# A nanobody against a DUF2493 domain-containing protein

The target is a DUF2493 domain-containing protein from Coprobacillaceae.

Target sequence: MAKVVIAGPRNFTNKEFIFSKLLELEILYHDGKDWTEIVEGGAKGVDTIAKQYAEEFSYPLKEFPADWDKYGKSAGPLRNQQMAEYSDVLIAFYNGSRGTSNIIKQAMQHGLTIHIIPIQ

Starting nanobody, numbered sequentially along the chain: QVQLQQSGGGLVQAGGSLRLSCAASGRISDNSIFGWFRQAPGKEREFVGGILLGYDITTYADSVRGRFTISRDDAKATVYLQMNSLKPEDTAVYYCATVRQGVRFTDFEEYAIWGQGTQVTVSS

All structures here are predicted, and each outcome comes from comparing computed interfaces, with nothing measured.

## CDR2 and CDR3 at the target's helix and strands

Trial 1 puts valine in place of the binder's Tyr55, phenylalanine in place of Gln101, tyrosine in place of Gly102 and threonine in place of Val103. Tyr55 rests on target Tyr94 and Ile116. Gln101 and Gly102 hydrogen-bond to the backbone of target Ile116 and Ile114, respectively, and Val103 grazes the same strand. The variant scores far below the starting design, which remains the incumbent. No reliable pose emerges; disturbed bonding to the strand is plausible, but no single substitution can be blamed.

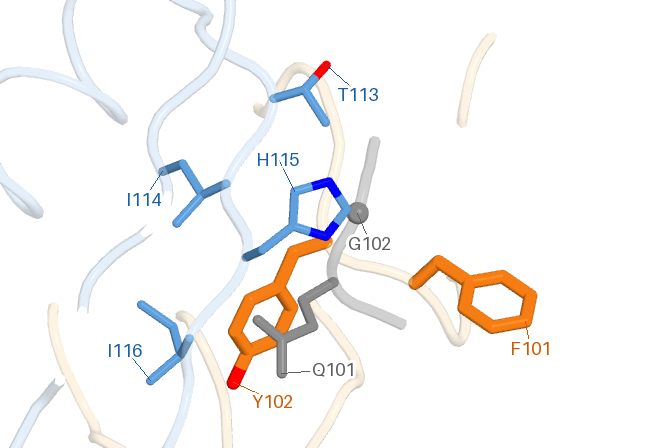
Tyrosine in place of Gly102 and phenylalanine in place of Gln101 beside target Thr113 to Ile116, with old side chains gray, new ones orange and target residues blue. Only one of the repeated predictions is pictured each time, with dashes for its possible hydrogen bonds; a bond that most other predictions lack is treated as absent in the text.

Trial 2 combines leucine in place of Ile57, arginine in place of Thr59, aspartate in place of Gln101 and leucine in place of Arg104. Ile57 nestles among target Tyr94, Ile104, Lys105 and Met108, and Thr59 also meets Met108. Gln101 and Arg104 bond to the backbone of target Ile116 and Gly111, respectively. The modelled interaction gets much weaker, and the binder's placement becomes uncertain. Neither aspartate nor leucine can normally donate a side-chain hydrogen bond, which may contribute.

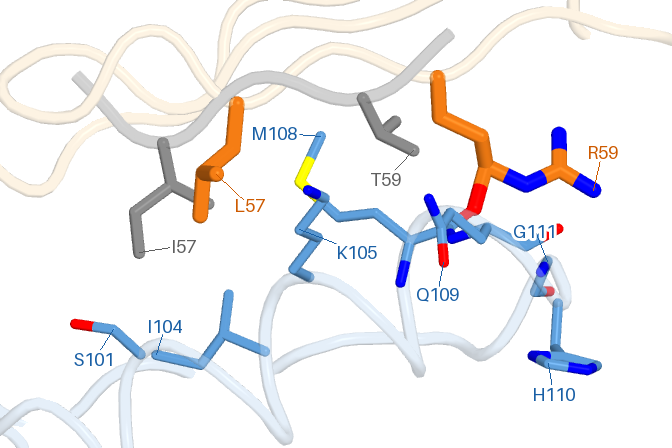
Leucine in place of Ile57 and arginine in place of Thr59, near target Ile104, Lys105, Met108 and Gln109.

## CDR3 along the strand and its adjoining loop

Trial 3 tests valine in place of Gly102, whose backbone pairs with that of target Ile114. The variant comes out far behind in the prediction, without a dependable pose. Glycine allows close approach and unusual backbone angles, and the pairing may need either.

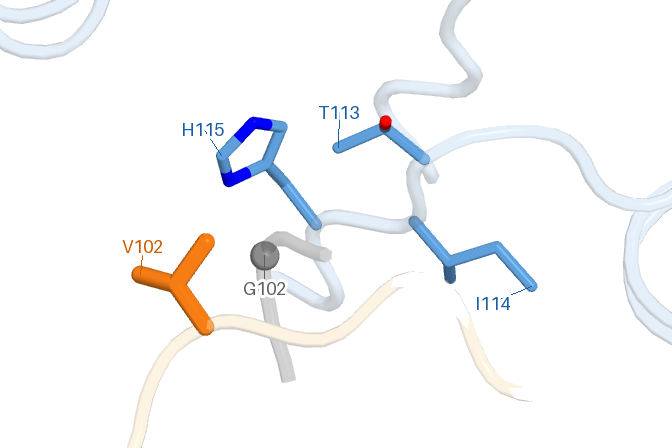
Valine in place of Gly102, overlaid on the earlier pose beside target Thr113, Ile114 and His115.

In trial 4, tyrosine stands in place of Arg104, which lies against target Gly111 and bonds to its backbone. This design scores below the incumbent. Its contacts cannot be assigned, but a rigid ring may follow the target's loop less readily than flexible arginine.

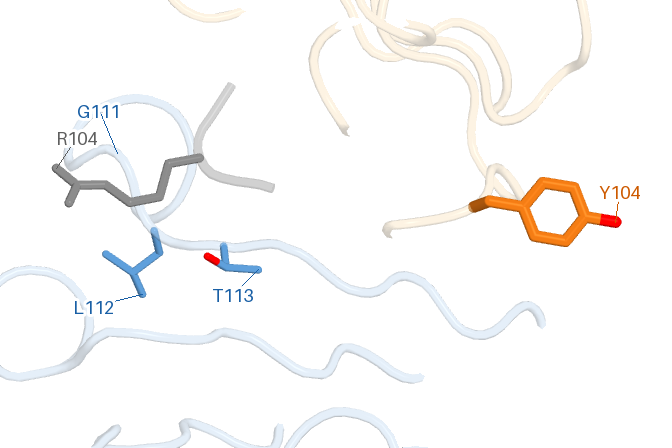
Tyrosine in place of Arg104, overlaid on the earlier pose beside target Gly111, Leu112 and Thr113.

Trial 5 puts glutamate in place of Gly102, the backbone partner of target Ile114. The modelled interaction gets far weaker, and no clear pose forms. Since a flexible, charged residue and a branched, nonpolar one both fare badly, the likely difficulty is accommodating a side chain here.

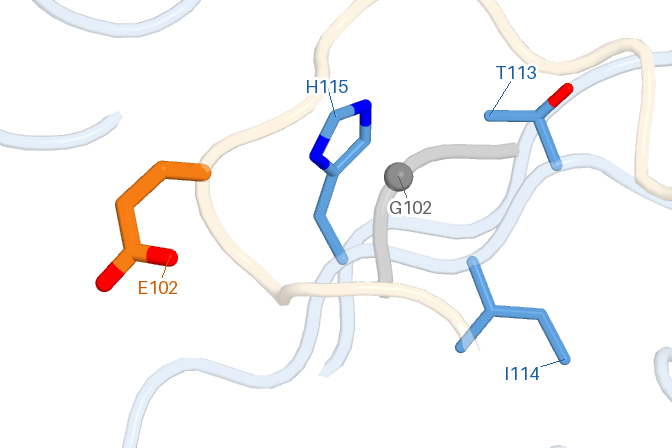
Glutamate in place of Gly102, overlaid on the earlier pose beside target Thr113, Ile114 and His115.

## Around the target's Met108

Trial 6 alters CDR2, with lysine in place of both Gly50 and Thr59, isoleucine in place of Leu52 and leucine in place of Tyr55. Gly50 brushes target Met108, while the others together cover target Met108, Ile116 and Tyr94. The variant falls far behind in the prediction and cannot be placed reliably. Charges beside this nonpolar patch could be costly, as could losing the ring, but the effects are inseparable.

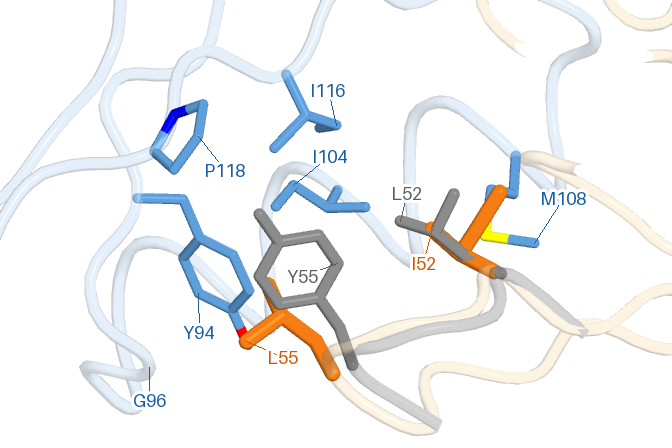
Leucine in place of Tyr55 and isoleucine in place of Leu52, overlaid on the earlier pose near target Tyr94, Met108 and Ile116.

Trial 7 introduces valine in place of Phe105, which lies against Met108 on the target's helix and Ile114 on its strand. The modelled interaction gets much stronger, and this design becomes the incumbent. Val105 keeps only the Met108 contact, but binder Val103 gains a backbone hydrogen bond with target Ile114, and Arg104 now rests on target Leu112. The smaller side chain probably lets CDR3 settle against the strand, so that giving up one residue's contact improves its neighbours' fit.

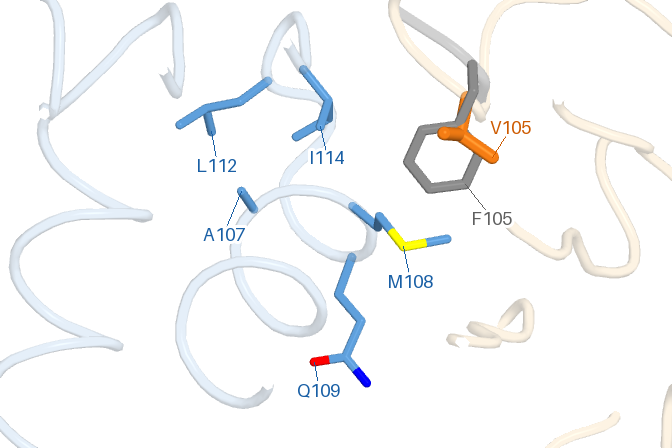
Valine in place of Phe105, near target Met108, Leu112 and Ile114.

Trial 8 tries valine in place of Leu52, which in the new incumbent touches target Met108. The two designs score about level, and leucine stays. Val52 reaches both Met108 and Ile116 of the target, suggesting that either aliphatic side chain serves this patch.

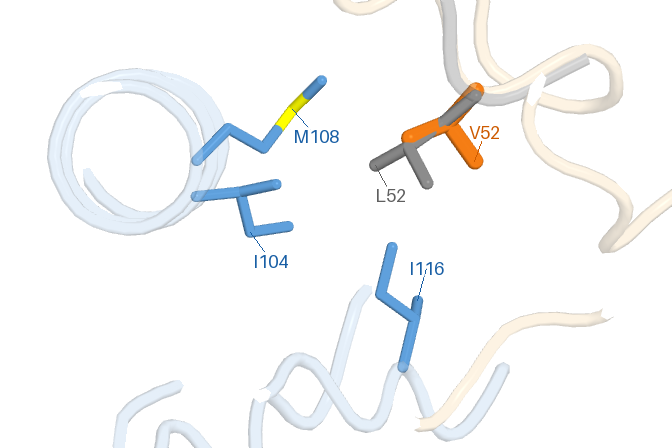
Valine in place of Leu52, near target Ile104, Met108 and Ile116.

Trial 9 sets asparagine in place of Thr106, which only skims target Met108 and Gly111. The variant comes out ahead in the prediction, and Asn106 is carried forward. It retains just a faint contact with Gly111, so the contacts do not explain the gain.

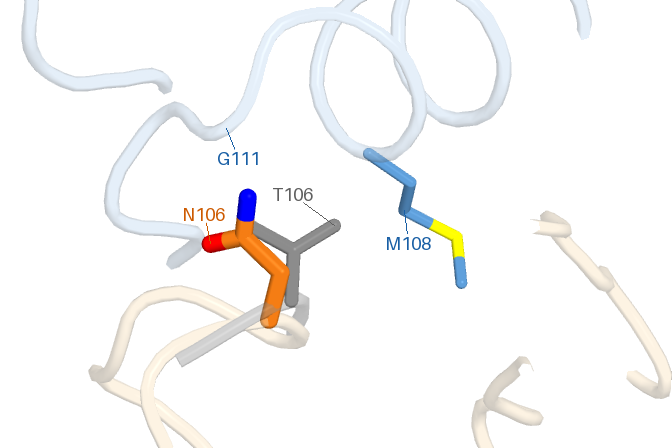
Asparagine in place of Thr106, near target Met108 and Gly111.

## CDR3 at the loop and beyond

Trial 10 places phenylalanine at binder position 104, where arginine now stretches along target Gly111, Leu112 and Thr113. The design scores far below the incumbent and has no trustworthy pose. As with tyrosine, a ring appears to be a poor replacement for a long, flexible, positively charged side chain.

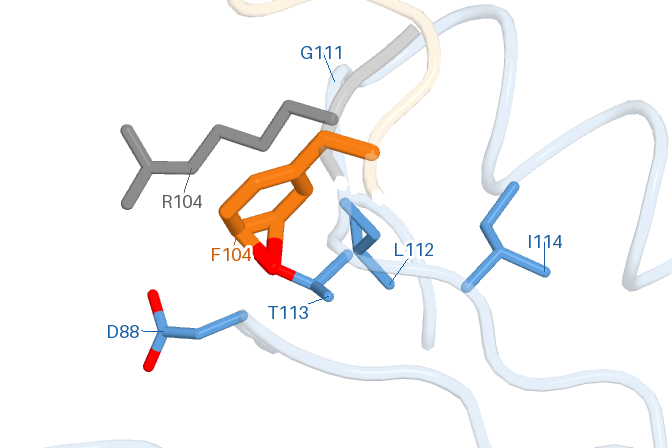
Phenylalanine in place of Arg104, near target Asp88, Gly111, Leu112 and Thr113.

Trial 11 puts leucine in place of the binder's Ala112, a CDR3 residue with no persistent target contact. The modelled interaction is essentially unchanged, and alanine is retained. Leucine finds no lasting partner either, so its added nonpolar surface presumably goes unused.

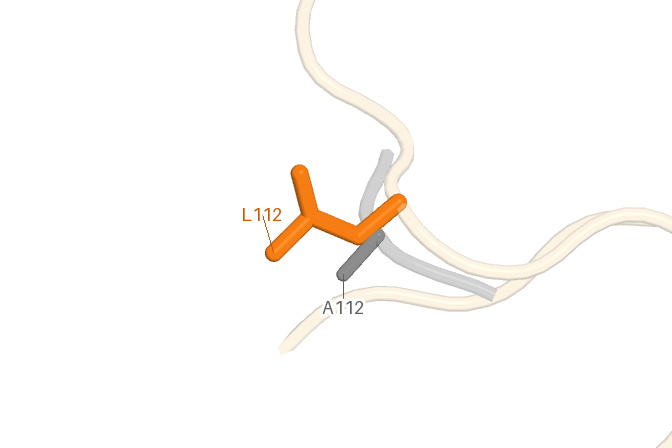
Leucine in place of binder Ala112, with no target residue near enough to show.

## The nonpolar face from Tyr94 to Met108

Trial 12 brings together valine in place of Ile33, histidine in place of Leu52, asparagine in place of Asp107 and leucine in place of Ala112. Of these binder residues, only Leu52 consistently touches the target, at Met108. The variant lands far behind in the prediction. His52 contacts target Ile116 instead of Met108. A polar ring may suit this surface poorly, though indirect effects of the other substitutions cannot be excluded.

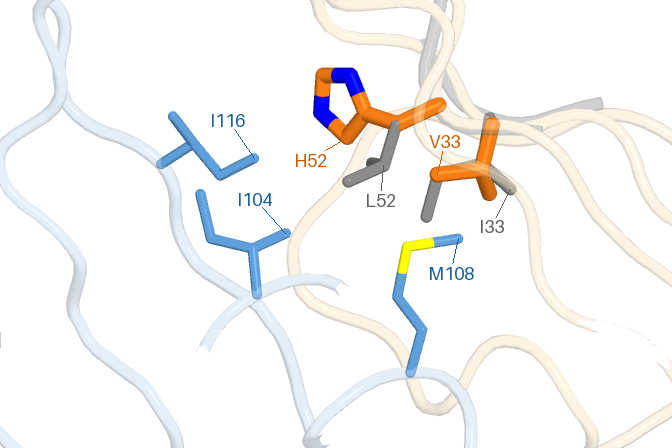
Histidine in place of Leu52 and valine in place of Ile33, with target Ile104, Met108 and Ile116.

Trial 13 uses methionine in place of Leu52, phenylalanine in place of Tyr55, arginine in place of Thr59 and alanine in place of Gly102. The outgoing CDR2 residues cover target Tyr94, Met108, Gln109 and Ile116, while Gly102 pairs with target Ile114. The modelled interaction becomes much weaker, leaving the pose unresolved. Trials 3 and 5 make the loss of glycine a suspect, but alanine is not tested alone.

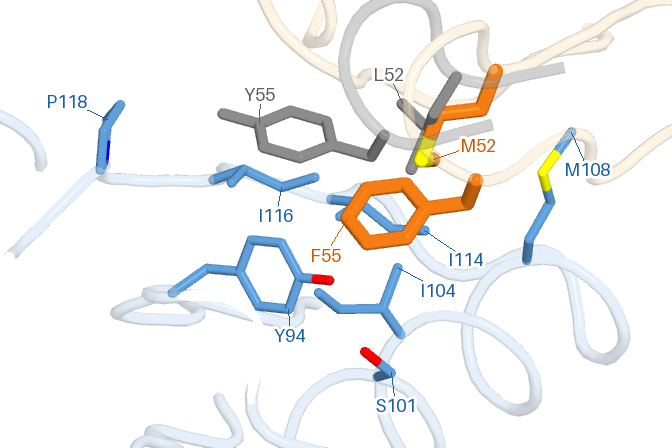
Phenylalanine in place of Tyr55 and methionine in place of Leu52, near target Tyr94, Met108 and Ile116.

Trial 14 examines isoleucine in place of Thr59, which leans on Met108 and Gln109 of the target's helix. Neither design pulls ahead in the prediction, so threonine remains. Isoleucine touches the same residues, suggesting that the threonine hydroxyl is dispensable.

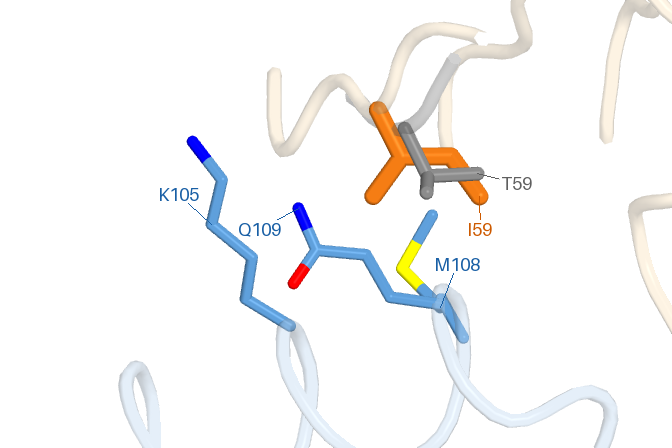
Isoleucine in place of Thr59, near target Lys105, Met108 and Gln109.

Trial 15 has lysine in place of Val105, which sits against target Met108. It scores far below the incumbent, with no convincing pose. Lysine is long and charged, and phenylalanine is nonpolar but bulky. Both trail valine, which points to a tight, hydrophobic site.

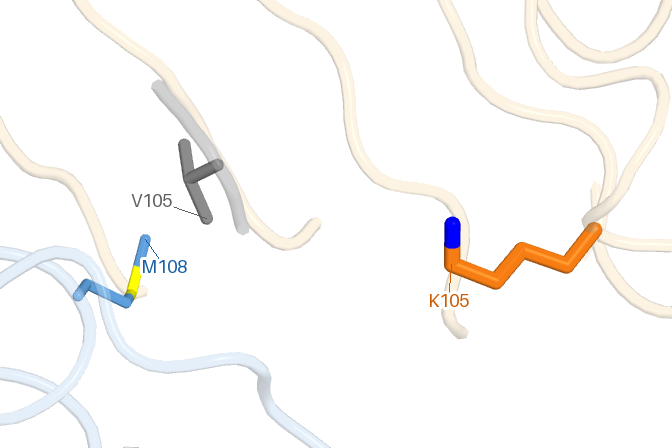
Lysine in place of Val105, overlaid on the earlier pose beside target Met108.

## The target's loop and the binder's CDR1

Trial 16 puts threonine in place of Arg104, which spans target Gly111 to Thr113. The modelled interaction gets far weaker. Thr104 reaches only Gly111, and a new contact between binder Ile57 and target Ser101 does not compensate. Threonine seems too short to cover this stretch.

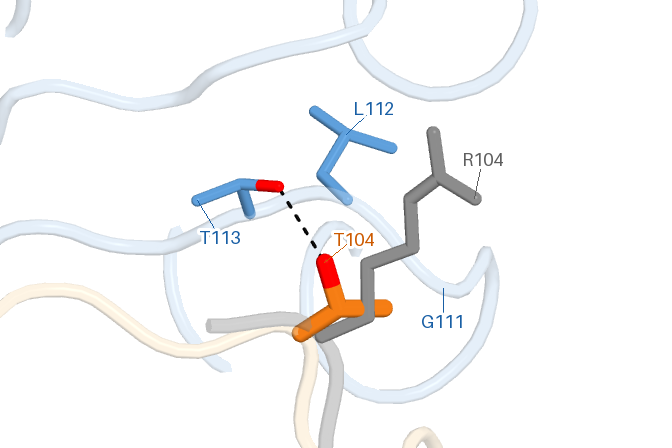
Threonine in place of Arg104, near target Gly111, Leu112 and Thr113.

Trial 17 changes CDR1, with glycine in place of Asp30, aspartate in place of Asn31, tyrosine in place of Ser32 and valine in place of Ile33. None of the outgoing residues keeps contact with the target. The variant scores above the incumbent and replaces it. The new residues make no lasting contact either, leaving the gain unexplained. An indirect effect on loop shape is possible, and the credit belongs to the group.

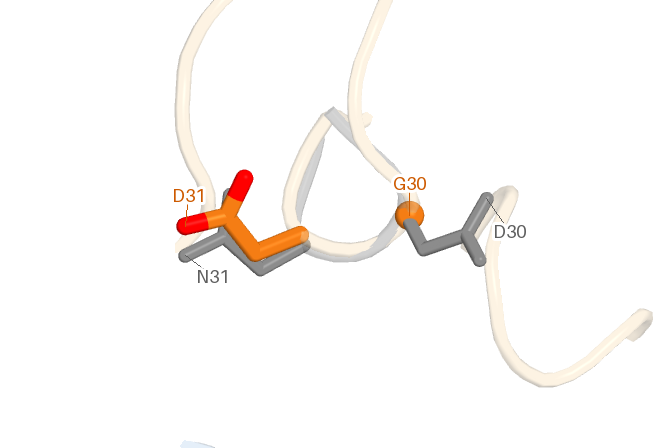
Glycine in place of Asp30 and aspartate in place of Asn31, with no target residue near enough to show.

Trial 18 tests tyrosine in place of Arg104 in this newer background, where arginine lies along target Gly111, Leu112 and Thr113. The variant comes out far behind in the prediction and lacks a reliable pose. With both aromatic residues and threonine trailing arginine, its combination of reach, flexibility and charge probably matters.

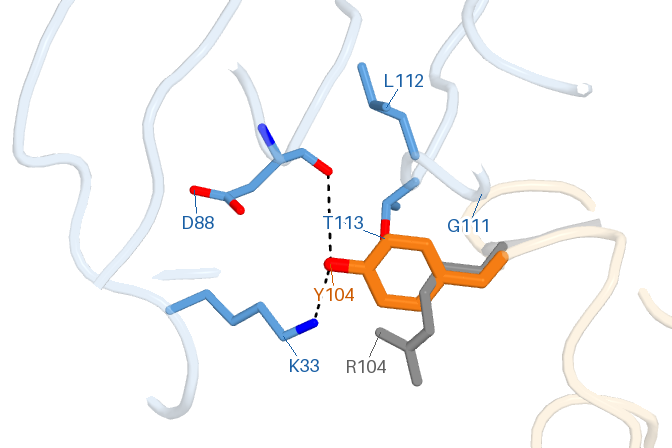
Tyrosine in place of Arg104, near target Asp88, Gly111, Leu112 and Thr113.

## The interface as a whole

The best design comes from trial 17 and scores far above the start, with a confidently predicted interface. It carries Val105, Asn106 and the CDR1 group of Gly30, Asp31, Tyr32 and Val33.

Final sequence: QVQLQQSGGGLVQAGGSLRLSCAASGRISGDYVFGWFRQAPGKEREFVGGILLGYDITTYADSVRGRFTISRDDAKATVYLQMNSLKPEDTAVYYCATVRQGVRVNDFEEYAIWGQGTQVTVSS

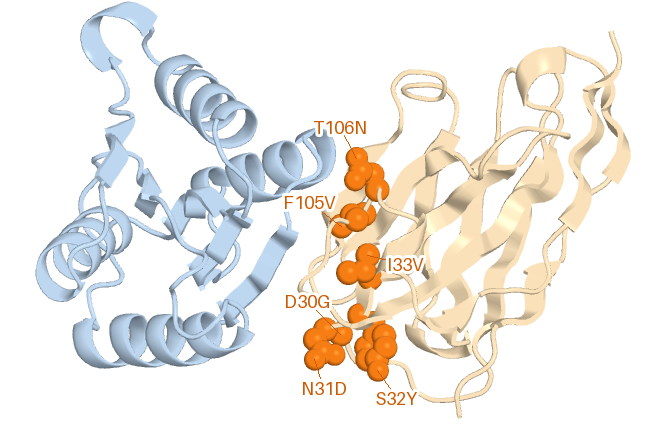
The final complex, with the target pale blue, the binder pale orange and side chains that differ from the start as orange spheres.

The predictions favor a binder whose CDR2 covers the target's nonpolar face. Leu52, Tyr55, Ile57 and Thr59 together meet target Tyr94, Ile104, Lys105, Met108 and Ile116, while the Thr58 backbone bonds to Lys105. Valine at 52 or isoleucine at 59 is tolerated without benefit. Charged or polar replacements here appear only in combinations that fall behind, so the case against them is indirect, as is the case for keeping Tyr55 and Ile57.

In CDR3, the predictions favor a close fit to the target's strand, with Gln101 bonding to the backbone of Ile116 and both Gly102 and Val103 pairing with Ile114. The clearest preferences are glycine at 102, arginine at 104 and a compact nonpolar residue such as valine at 105. Asn106 and the altered CDR1 help for reasons the contacts do not reveal. The substitutions to avoid are those that add a side chain at 102, put an aromatic or short residue at 104, or bring bulk or charge to 105.